The target is an acyl-CoA thioesterase from Actinomycetota.

Target sequence: MSHPHIRRETRRIVMSEIDVSQIHFITAYRWMDRGLCEWLADQDWPFTRLLEEGVGIPIVESRCSFLERILLDDMITIETTVGGVGTTSFRSRHRFLRGDELCAEGELVHVCIEREGRTPVPVPEWIRAAATPD

Starting minibinder sequence: PEYKYDINLEYDKEEDTVYLSFFQYEIDEDDGDILYHIADIYMSLNLKTGKPDFYVTMYPAAWGDGFHDLFFDALELAEDIFYAYVREVLS

A model of the two together, with the target as the first chain:
């Protein structure tokens, strides 16, 4: 039985990431994208290896909600897990934490495709094995 | 490819919340007919709490090798429009 994998990264919020005393929406996506890419690399599947094997994982749906403001100079930990694993889709889930305080939650839904024909393919078993049970 | 955008902005005074809906379609250059649905983007910001929320759907026509560019360009454009309106509401 494999254990769920959690990827954590802590970053300081910098001036270029703030608009109207709040982080940019696009910044949140960049962090979630980074979190997933690093999670995949932790499984020995950096994104370039997926592409070389002819597999894409485009985002079909995403949502991010803020419970607290994220402000300049905050030290934020982004926790990334994978779950909601279906036949051809999976979800990356992202928690933005200031210490123990949950500031934001994001979820990206990915479809696994064969890149040449853009047809759905089964989620790779190594993703299922490292996923967090729902 | 040519795109058509259907963009709506709203300020709800009772909730003190700004909303954006942003719909992107690929169109036929010659007659302007919608060929494919590309993206739906929703953004909101509660001005009292400063809490934003966003939701993005990318449709199958967007899933090709240029996906990241389409996603990022759409999100950046939507956010630019959104915050321009937020600043107008605050002025």
């Amino acid at each position: 039985m494999s254990h769920p994998h959690i990827r954590r990264e802590t970053r300081r919020i910098v001036m270029s990431e703030i608009d109207v005393s709040q982080i940019h929406f696009i910044t949140a996506y960049r962090w979630m994208d980074r979190g997933l890419c690093e999670w995949l690399a932790d499984q020995d599947w950096p994104f370039t290896r997926l592409l070389e094997e002819g597999v894409g994982i485009p985002i079909v749906e995403s949502r991010c909600s803020f419970l607290e403001r994220i402000l300049l100079d905050d030290m934020i930990t982004i926790e990334t897990t994978v779950g909601g694993v279906g036949t051809t889709s999976f979800r990356s889930r992202h928690r933005f934490l200031r210490g123990d305080e949950l500031c934001a939650e994001g979820e990206l839904v990915h479809v696994c495709i064969e890149r040449e024909g853009r047809t759905p393919v089964p989620v790779p078993e190594w993703i299922r094995a490292a996923a967090t049970p729902d | 490819p040519e795109y058509k955008y259907d963009i709506n902005l709203e300020y709800d005074k009772e909730e003190d919340t700004v909303y954006l809906s942003f719909f992107q379609y690929e169109i036929d250059e010659d007659d302007g007919d919608i060929l494919y649905h590309i993206a739906d983007i929703y953004m909101s910001l509660n001005l009292k709490t400063g809490k934003p929320d966003f939701y993005v759907t990318m449709y199958p026509a967007a899933w090709g090798d240029g996906f990241h560019d389409l996603f990022f360009d759409a999100l950046e454009l939507a956010e630019d429009i959104f915050y321009a309106y937020v600043r107008e509401v605050l002025s």

All structures and outcomes here are computed predictions, untested by experiment.

## Candidate 1: W63Y

Q: Trp63, in a binder loop, rests against the target's Pro58, Val60 and Val111. Following W63Y, how does binding compare with the starting design, our first reference?

A: It is predicted to bind comparably, so the reference stays. Tyrosine keeps Pro58 and Val60 but loses Val111, which suggests that tryptophan's extra reach adds little.

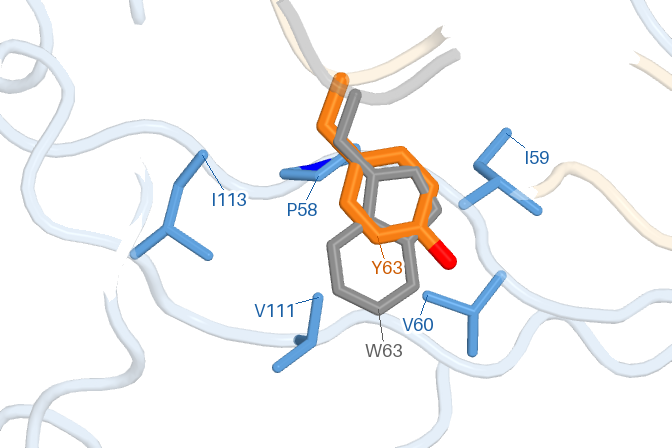
W63Y, with the old side chain gray, the new one orange and target residues, including Pro58, Val60 and Val111, blue. The close-ups each come from a single predicted structure, whose polar contacts are dashed; a bond that most other predictions lack is treated as absent in the text.

## Candidate 2: Y55F

Q: Tyr55, on the binder's fourth strand, touches the target's Glu61 and Arg63 and hydrogen-bonds to Glu61. Does Y55F favour binding or disfavour it?

A: Neither, the prediction suggests, and the swap is set aside. The ring still meets both residues, while the hydrogen bond goes with the hydroxyl. That bond appears dispensable.

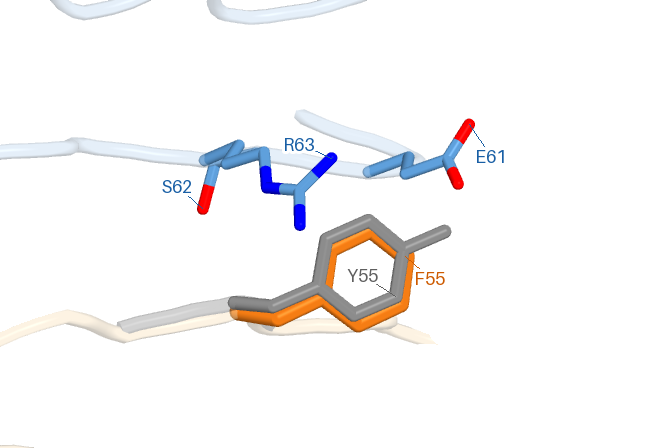
Y55F beside target Glu61, Ser62 and Arg63.

## Candidate 3: T49W+T57Y

Q: The binder's loop residue Thr49 makes a backbone hydrogen bond to target Arg69, and its strand residue Thr57 only grazes target Val60 and Glu61. Can T49W+T57Y be regarded as beneficial?

A: No, it is predicted to be inconsequential, and neither swap is kept. Trp49 preserves the backbone bond, and Tyr57 lies against Val60 and Glu61. Covering more surface does not necessarily help.

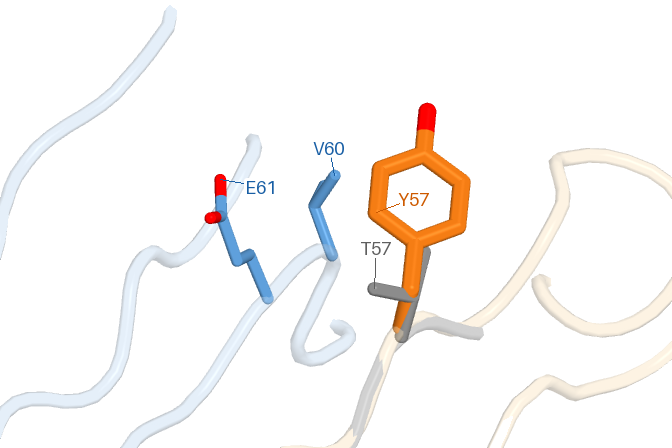
T57Y beside target Val60 and Glu61.

## Candidate 4: W63F+F67P

Q: Binder Trp63 touches target Pro58, Val60 and Val111, while Phe67, early in the binder's helix, touches target Pro58 and Ile59. Will the target be bound less tightly after W63F+F67P?

A: Yes, far less tightly in the prediction, so the reference stands. Phe63 loses Val111, though it gains a backbone hydrogen bond to target Arg118, and Pro67 keeps only Ile59. Since a smaller ring is tolerated in W63Y, proline is the likelier culprit: it removes an aromatic contact and constrains the backbone. Neither swap is tested alone, however.

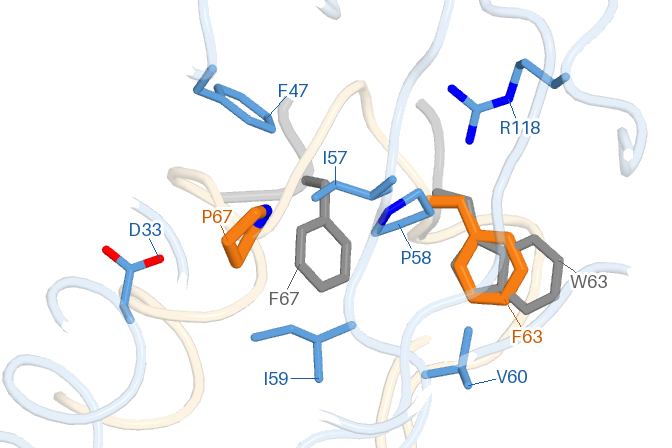
W63F+F67P among target residues including Pro58, Ile59, Val60 and Arg118.

## Candidate 5: G50S+F72D

Q: Binder Gly50 makes a backbone hydrogen bond to target Gln22, and Phe72, on the binder's helix, leans on the target's helical Ile26, Tyr29 and Arg30. Would you say G50S+F72D pushes affinity up or down?

A: Down, as computed, and the pair is dropped. Ser50 keeps the bond and adds contact with target Arg69, but Asp72 hardly reaches Ile26 and Tyr29. Replacing a broad hydrophobic ring with a short, charged group probably leaves this patch poorly covered.

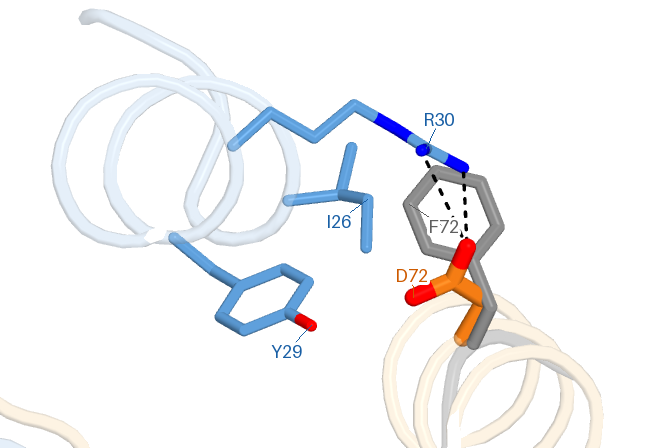
F72D facing target Ile26, Tyr29 and Arg30.

## Candidate 6: P52A+T57K

Q: On the binder's fourth strand, Pro52 touches target Phe25 and Phe66 and pairs with the Phe66 backbone, while Thr57 skims target Val60 and Glu61. Does P52A+T57K improve complementarity?

A: Yes, predicted binding improves, and this candidate becomes the reference. Ala52 keeps proline's contacts and Lys57 forms a salt bridge with Glu61, although binder Lys51 loses its hydrogen bond to target Leu67. Alanine may suit a paired strand better than proline, or the new charge pair may help; the two cannot be separated here.

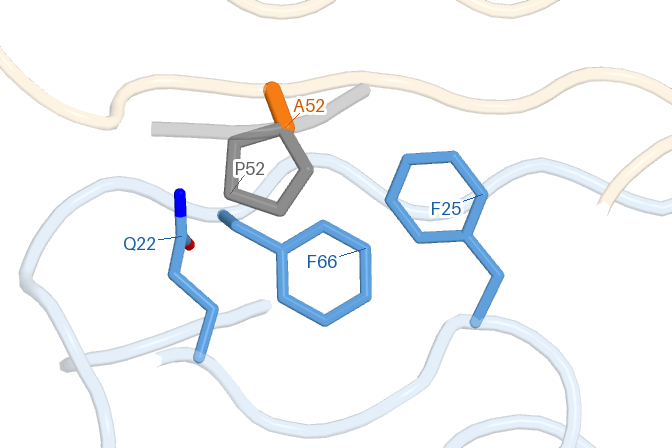
P52A beside target Gln22, Phe25 and Phe66.

## Candidate 7: G50T

Q: Gly50 opens that binder strand with its backbone hydrogen bond to target Gln22. Following G50T, how does binding compare with the new reference?

A: It is modelled as comparable, and glycine stays. Threonine loses the bond but rests against target Arg69, so the changes may offset each other.

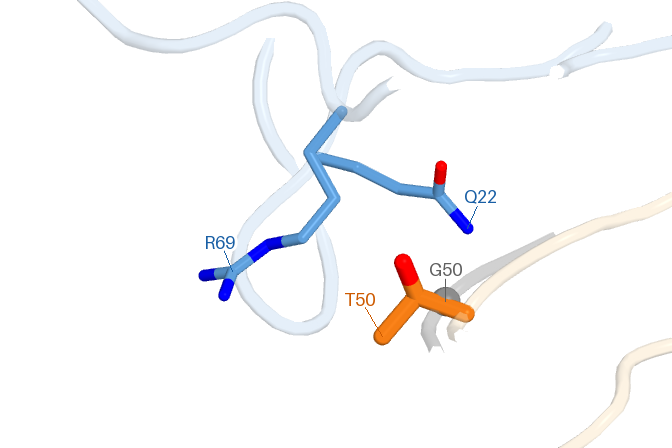
G50T with target Gln22 and Arg69.

## Candidate 8: F54A

Q: Phe54, midway along the same binder strand, contacts target Phe25, Tyr29, Cys64 and Phe66, and pairs with the Cys64 backbone. Does F54A favour binding or disfavour it?

A: It favours predicted binding, and joins P52A+T57K in the reference. Alanine retains the backbone pairing and still touches Phe25 and Tyr29. Nearby, binder Val56 gains contact with Tyr29 and a further hydrogen bond to target Ser62. Perhaps the ring crowds the interface, and a methyl group lets the strand settle more closely.

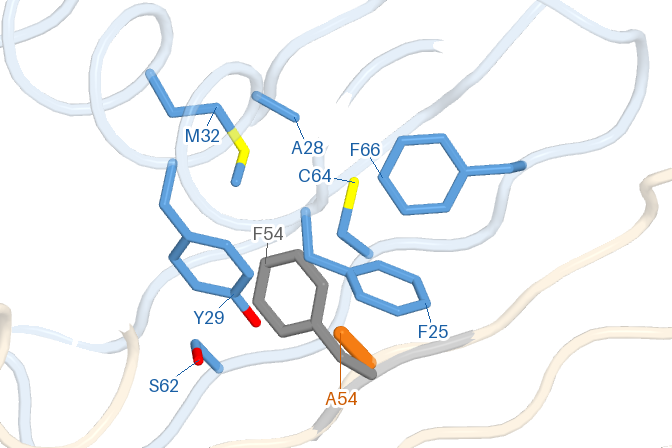
F54A among target residues including Phe25, Tyr29, Cys64 and Phe66.

## Candidate 9: K48Y+F72E

Q: The binder's loop residue Lys48 makes a backbone hydrogen bond to target Arg69, and its Phe72 now covers target Ile26, Tyr29, Arg30 and Asp33. Can K48Y+F72E be regarded as beneficial?

A: No, it is predicted to be detrimental and is not kept. Tyr48 only brushes Arg69. Glu72 touches Tyr29 and forms a salt bridge with Arg30, but loses Ile26 and Asp33. A charge pair seems a poor substitute for the ring, though the lost loop bond may also matter.

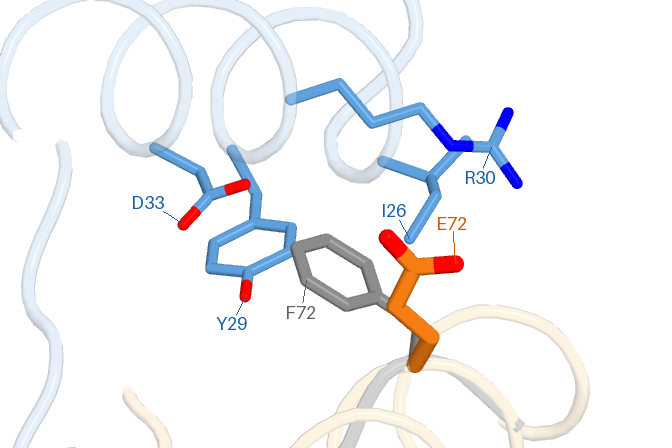
F72E facing target Ile26, Tyr29, Arg30 and Asp33.

## Candidate 10: K51A+L75K

Q: Lys51 on the binder's strand lies along target Leu67, and Leu75 on its helix meets target Ile26 and Tyr29. Will the target be bound less tightly after K51A+L75K?

A: Yes, less tightly by prediction, so both swaps are discarded. Ala51 loses Leu67 and scarcely reaches target Phe66. Lys75 keeps leucine's neighbours but brings a charge to a largely hydrophobic surface. The lost contact or the cost of shielding that charge from water could be responsible.

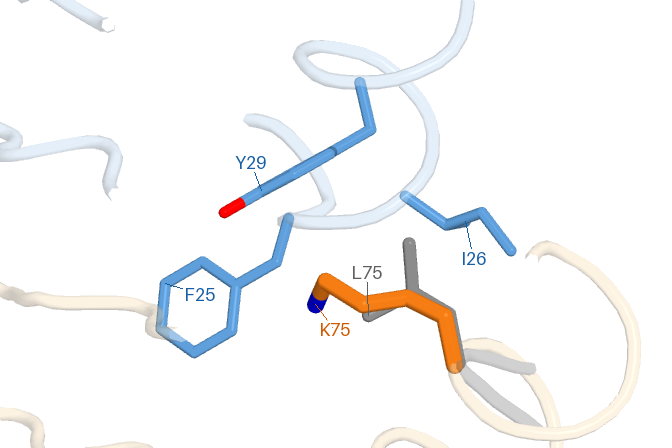
L75K beside target Phe25, Ile26 and Tyr29.

## Candidate 11: K57V+F72E

Q: In the current reference, binder Lys57 has no salt bridge and only grazes target Val60 and Glu61, while binder Phe72 covers target Ile26, Tyr29, Arg30 and Asp33. In your view, does K57V+F72E push affinity up or down?

A: Down, in the prediction, and the reference holds. Val57 makes as little contact as lysine does. Glu72 again pairs with Arg30, this time touching both Ile26 and Tyr29. The repeated setback with an acid at position 72 points to the value of phenylalanine, although another swap accompanies it each time.

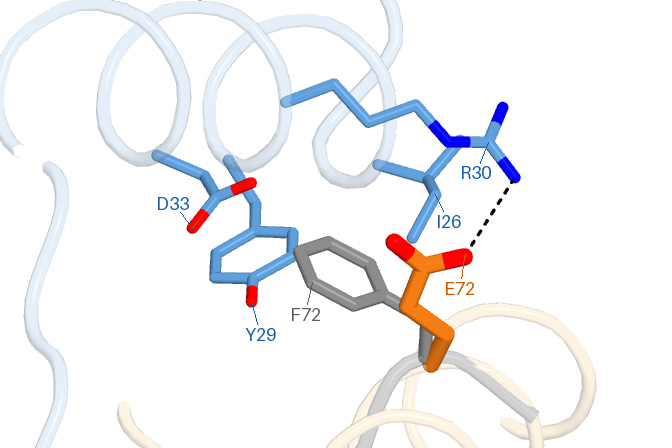
F72E with target Ile26, Tyr29, Arg30 and Asp33.

## Candidate 12: D53N+Y83R

Q: Asp53 on the binder's strand touches and hydrogen-bonds to target Ser65. Tyr83, late in the binder's helix, contacts target Asp19, Val20 and Phe25. Does D53N+Y83R improve complementarity?

A: No, predicted binding is essentially unchanged, and the pair is left behind. Asn53 keeps the hydrogen bond, which apparently needs no charge. Arg83 gives up Val20 and Phe25 for a salt bridge with Asp19, possibly an even trade.

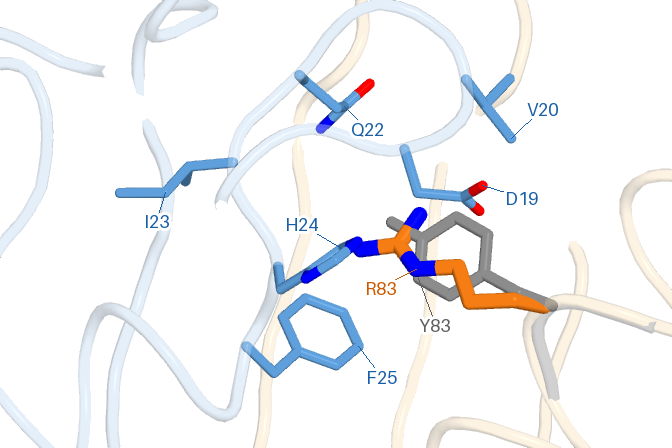
Y83R near target residues including Asp19, Val20 and Phe25.

## Candidate 13: A52Y+Y83R

Q: Binder Ala52 sits against target Phe25 and Phe66, and binder Tyr83 against target Asp19, Val20 and Phe25. Following A52Y+Y83R, how does the candidate compare?

A: It is expected to bind worse than the reference, which stays. Arg83 again pairs with Asp19. Tyr52 adds contact with target Gln22 and a hydrogen bond to the backbone of target Ile23, but binder Leu47 and Lys48 lose their backbone bonds to target Arg69. Since Y83R is tolerated alongside D53N, suspicion falls on the bulky tyrosine, which may displace the neighbouring loop.

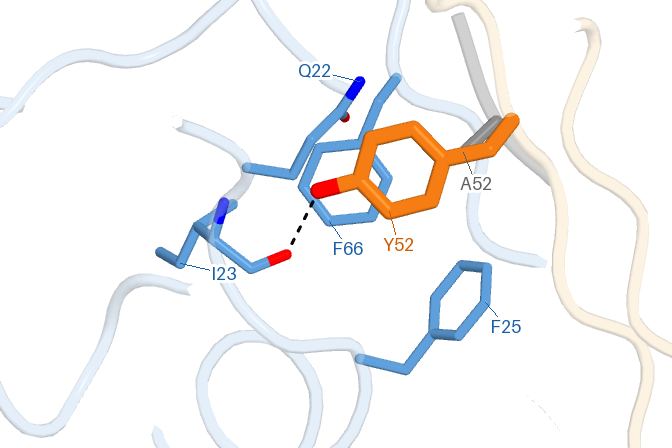
A52Y among target Gln22, Ile23, Phe25 and Phe66.

## Candidate 14: M43F+H68R

Q: Met43, on the binder's third strand, touches target Phe25, and His68, on the binder's helix, hydrogen-bonds to target Asp33. Does M43F+H68R favour binding or disfavour it?

A: Neither, as modelled, so the reference is unchanged. Phe43 still meets Phe25. Arg68 forms a salt bridge with Asp33, touches target Phe47 and Ile59, and bonds to the backbone of target Ile57. The contacts do not explain why these additions bring no gain.

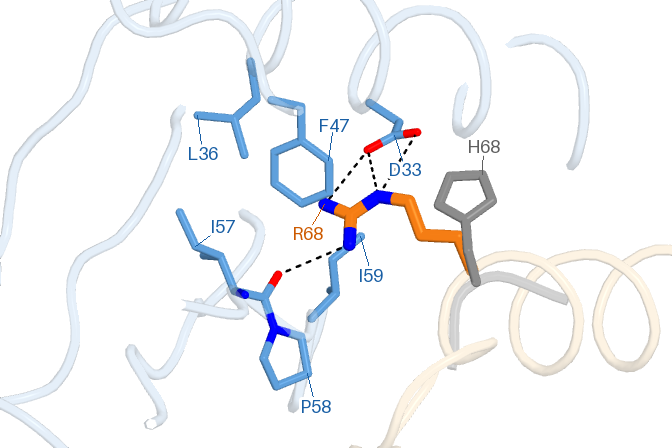
H68R among target residues including Asp33, Phe47, Ile57 and Ile59.

## Candidate 15: A52T+F71W

Q: Binder Ala52 nestles against target Phe25 and Phe66, while Phe71 on the binder's helix spans target Tyr29 and Ile59. Can A52T+F71W be regarded as beneficial?

A: No, it is predicted to be strongly detrimental and is rejected. Thr52 keeps alanine's contacts, and Trp71 also reaches target Asp33 and Leu108. However, binder Leu47 and Lys48 lose their backbone bonds to target Arg69, as does binder Gly50 to target Gln22. The resemblance to A52Y suggests crowding at position 52, but the larger ring at 71 could also shift the binder.

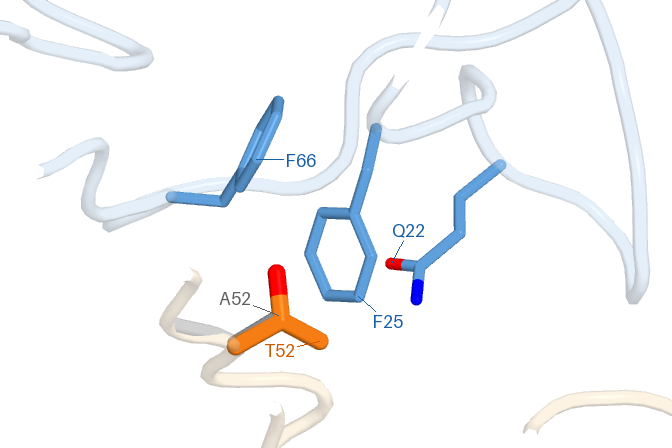
A52T beside target Gln22, Phe25 and Phe66.

## Candidate 16: D53L+H68N

Q: Binder Asp53 and His68 hydrogen-bond to target Ser65 and Asp33, respectively. Will the target be bound less tightly after D53L+H68N?

A: No, about equally tightly in the prediction, and the reference remains. Both bonds go, but Leu53 lies against target Arg63 and Ser65, and Asn68 bonds to the backbone of target Ile59. Binder Phe67 also loses its contacts with target Pro58 and Ile59. Gains and losses may roughly balance.

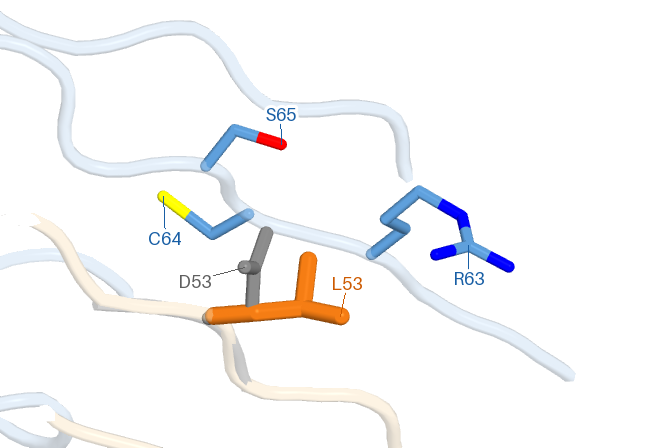
D53L beside target Arg63, Cys64 and Ser65.

## Candidate 17: K51Y

Q: Binder Lys51 rests on the target's loop residue Leu67. Do you expect K51Y to push affinity up or down?

A: In neither direction, the prediction suggests, so lysine stays. Tyrosine also rests on Leu67, and its ring probably serves as well as lysine's hydrocarbon stem.

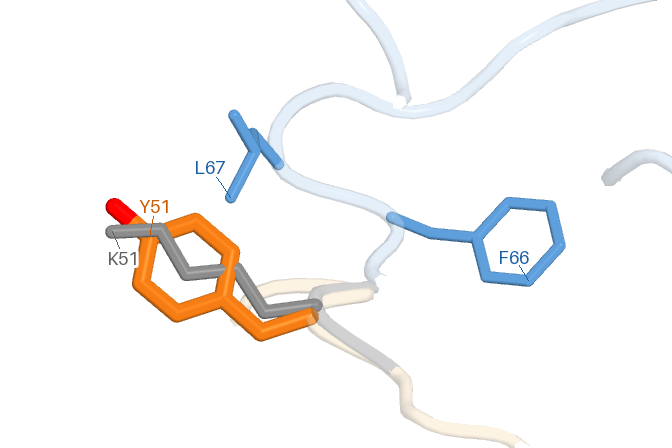
K51Y beside target Phe66 and Leu67.

## What this target wants

The best design is candidate 8, which carries P52A+F54A+T57K and is predicted to bind far better than the start, with a confidently modelled interface.

Final sequence: PEYKYDINLEYDKEEDTVYLSFFQYEIDEDDGDILYHIADIYMSLNLKTGKADAYVKMYPAAWGDGFHDLFFDALELAEDIFYAYVREVLS

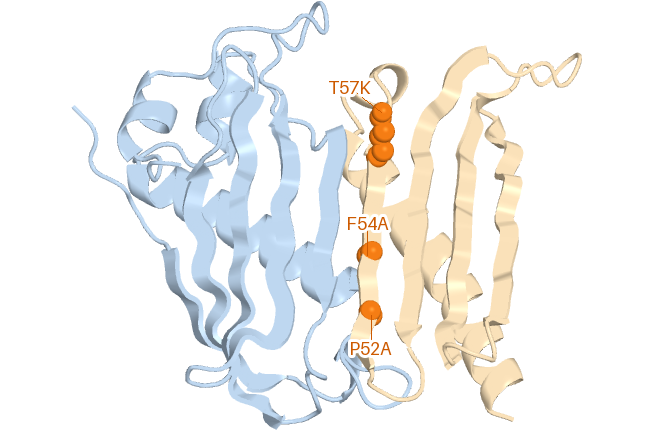
The final complex, with the target pale blue, the binder pale orange and the side chains changed from the start as orange spheres.

The predictions favour a binder strand whose backbone, at positions 52, 54, 56 and 58, pairs with target Phe66, Cys64, Ser62 and Val60. Side chains at 52 and 54, facing target Phe25, are best kept small. The evidence is direct for Ala54, while the case for Ala52 rests on paired swaps. Binder Lys57 is carried along, but its salt bridge does not persist and its own contribution is uncertain.

On the binder's helix, the predictions favour keeping hydrophobic Phe71, Phe72 and Leu75 over the surface formed by target Ile26, Tyr29 and Ile59. The modelled interface also includes hydrogen bonds from binder Glu79 to the backbone of target Phe25 and Ile26, and salt bridges from binder Asp65 and Arg87 to target Arg115 and Asp19, though no swap tests these. Binder positions 51, 55 and 63 each accept an alternative of substantial size, and 53, 68 and 83 appear adaptable.

The candidates with weaker predicted binding, all paired swaps, argue against proline at binder position 67, acids at 72, lysine at 75 and extra bulk at 52 or perhaps 71. Overall, the predictions favour a closely seated strand beside a hydrophobic helix face, and extra contacts or salt bridges do not reliably improve on that fit.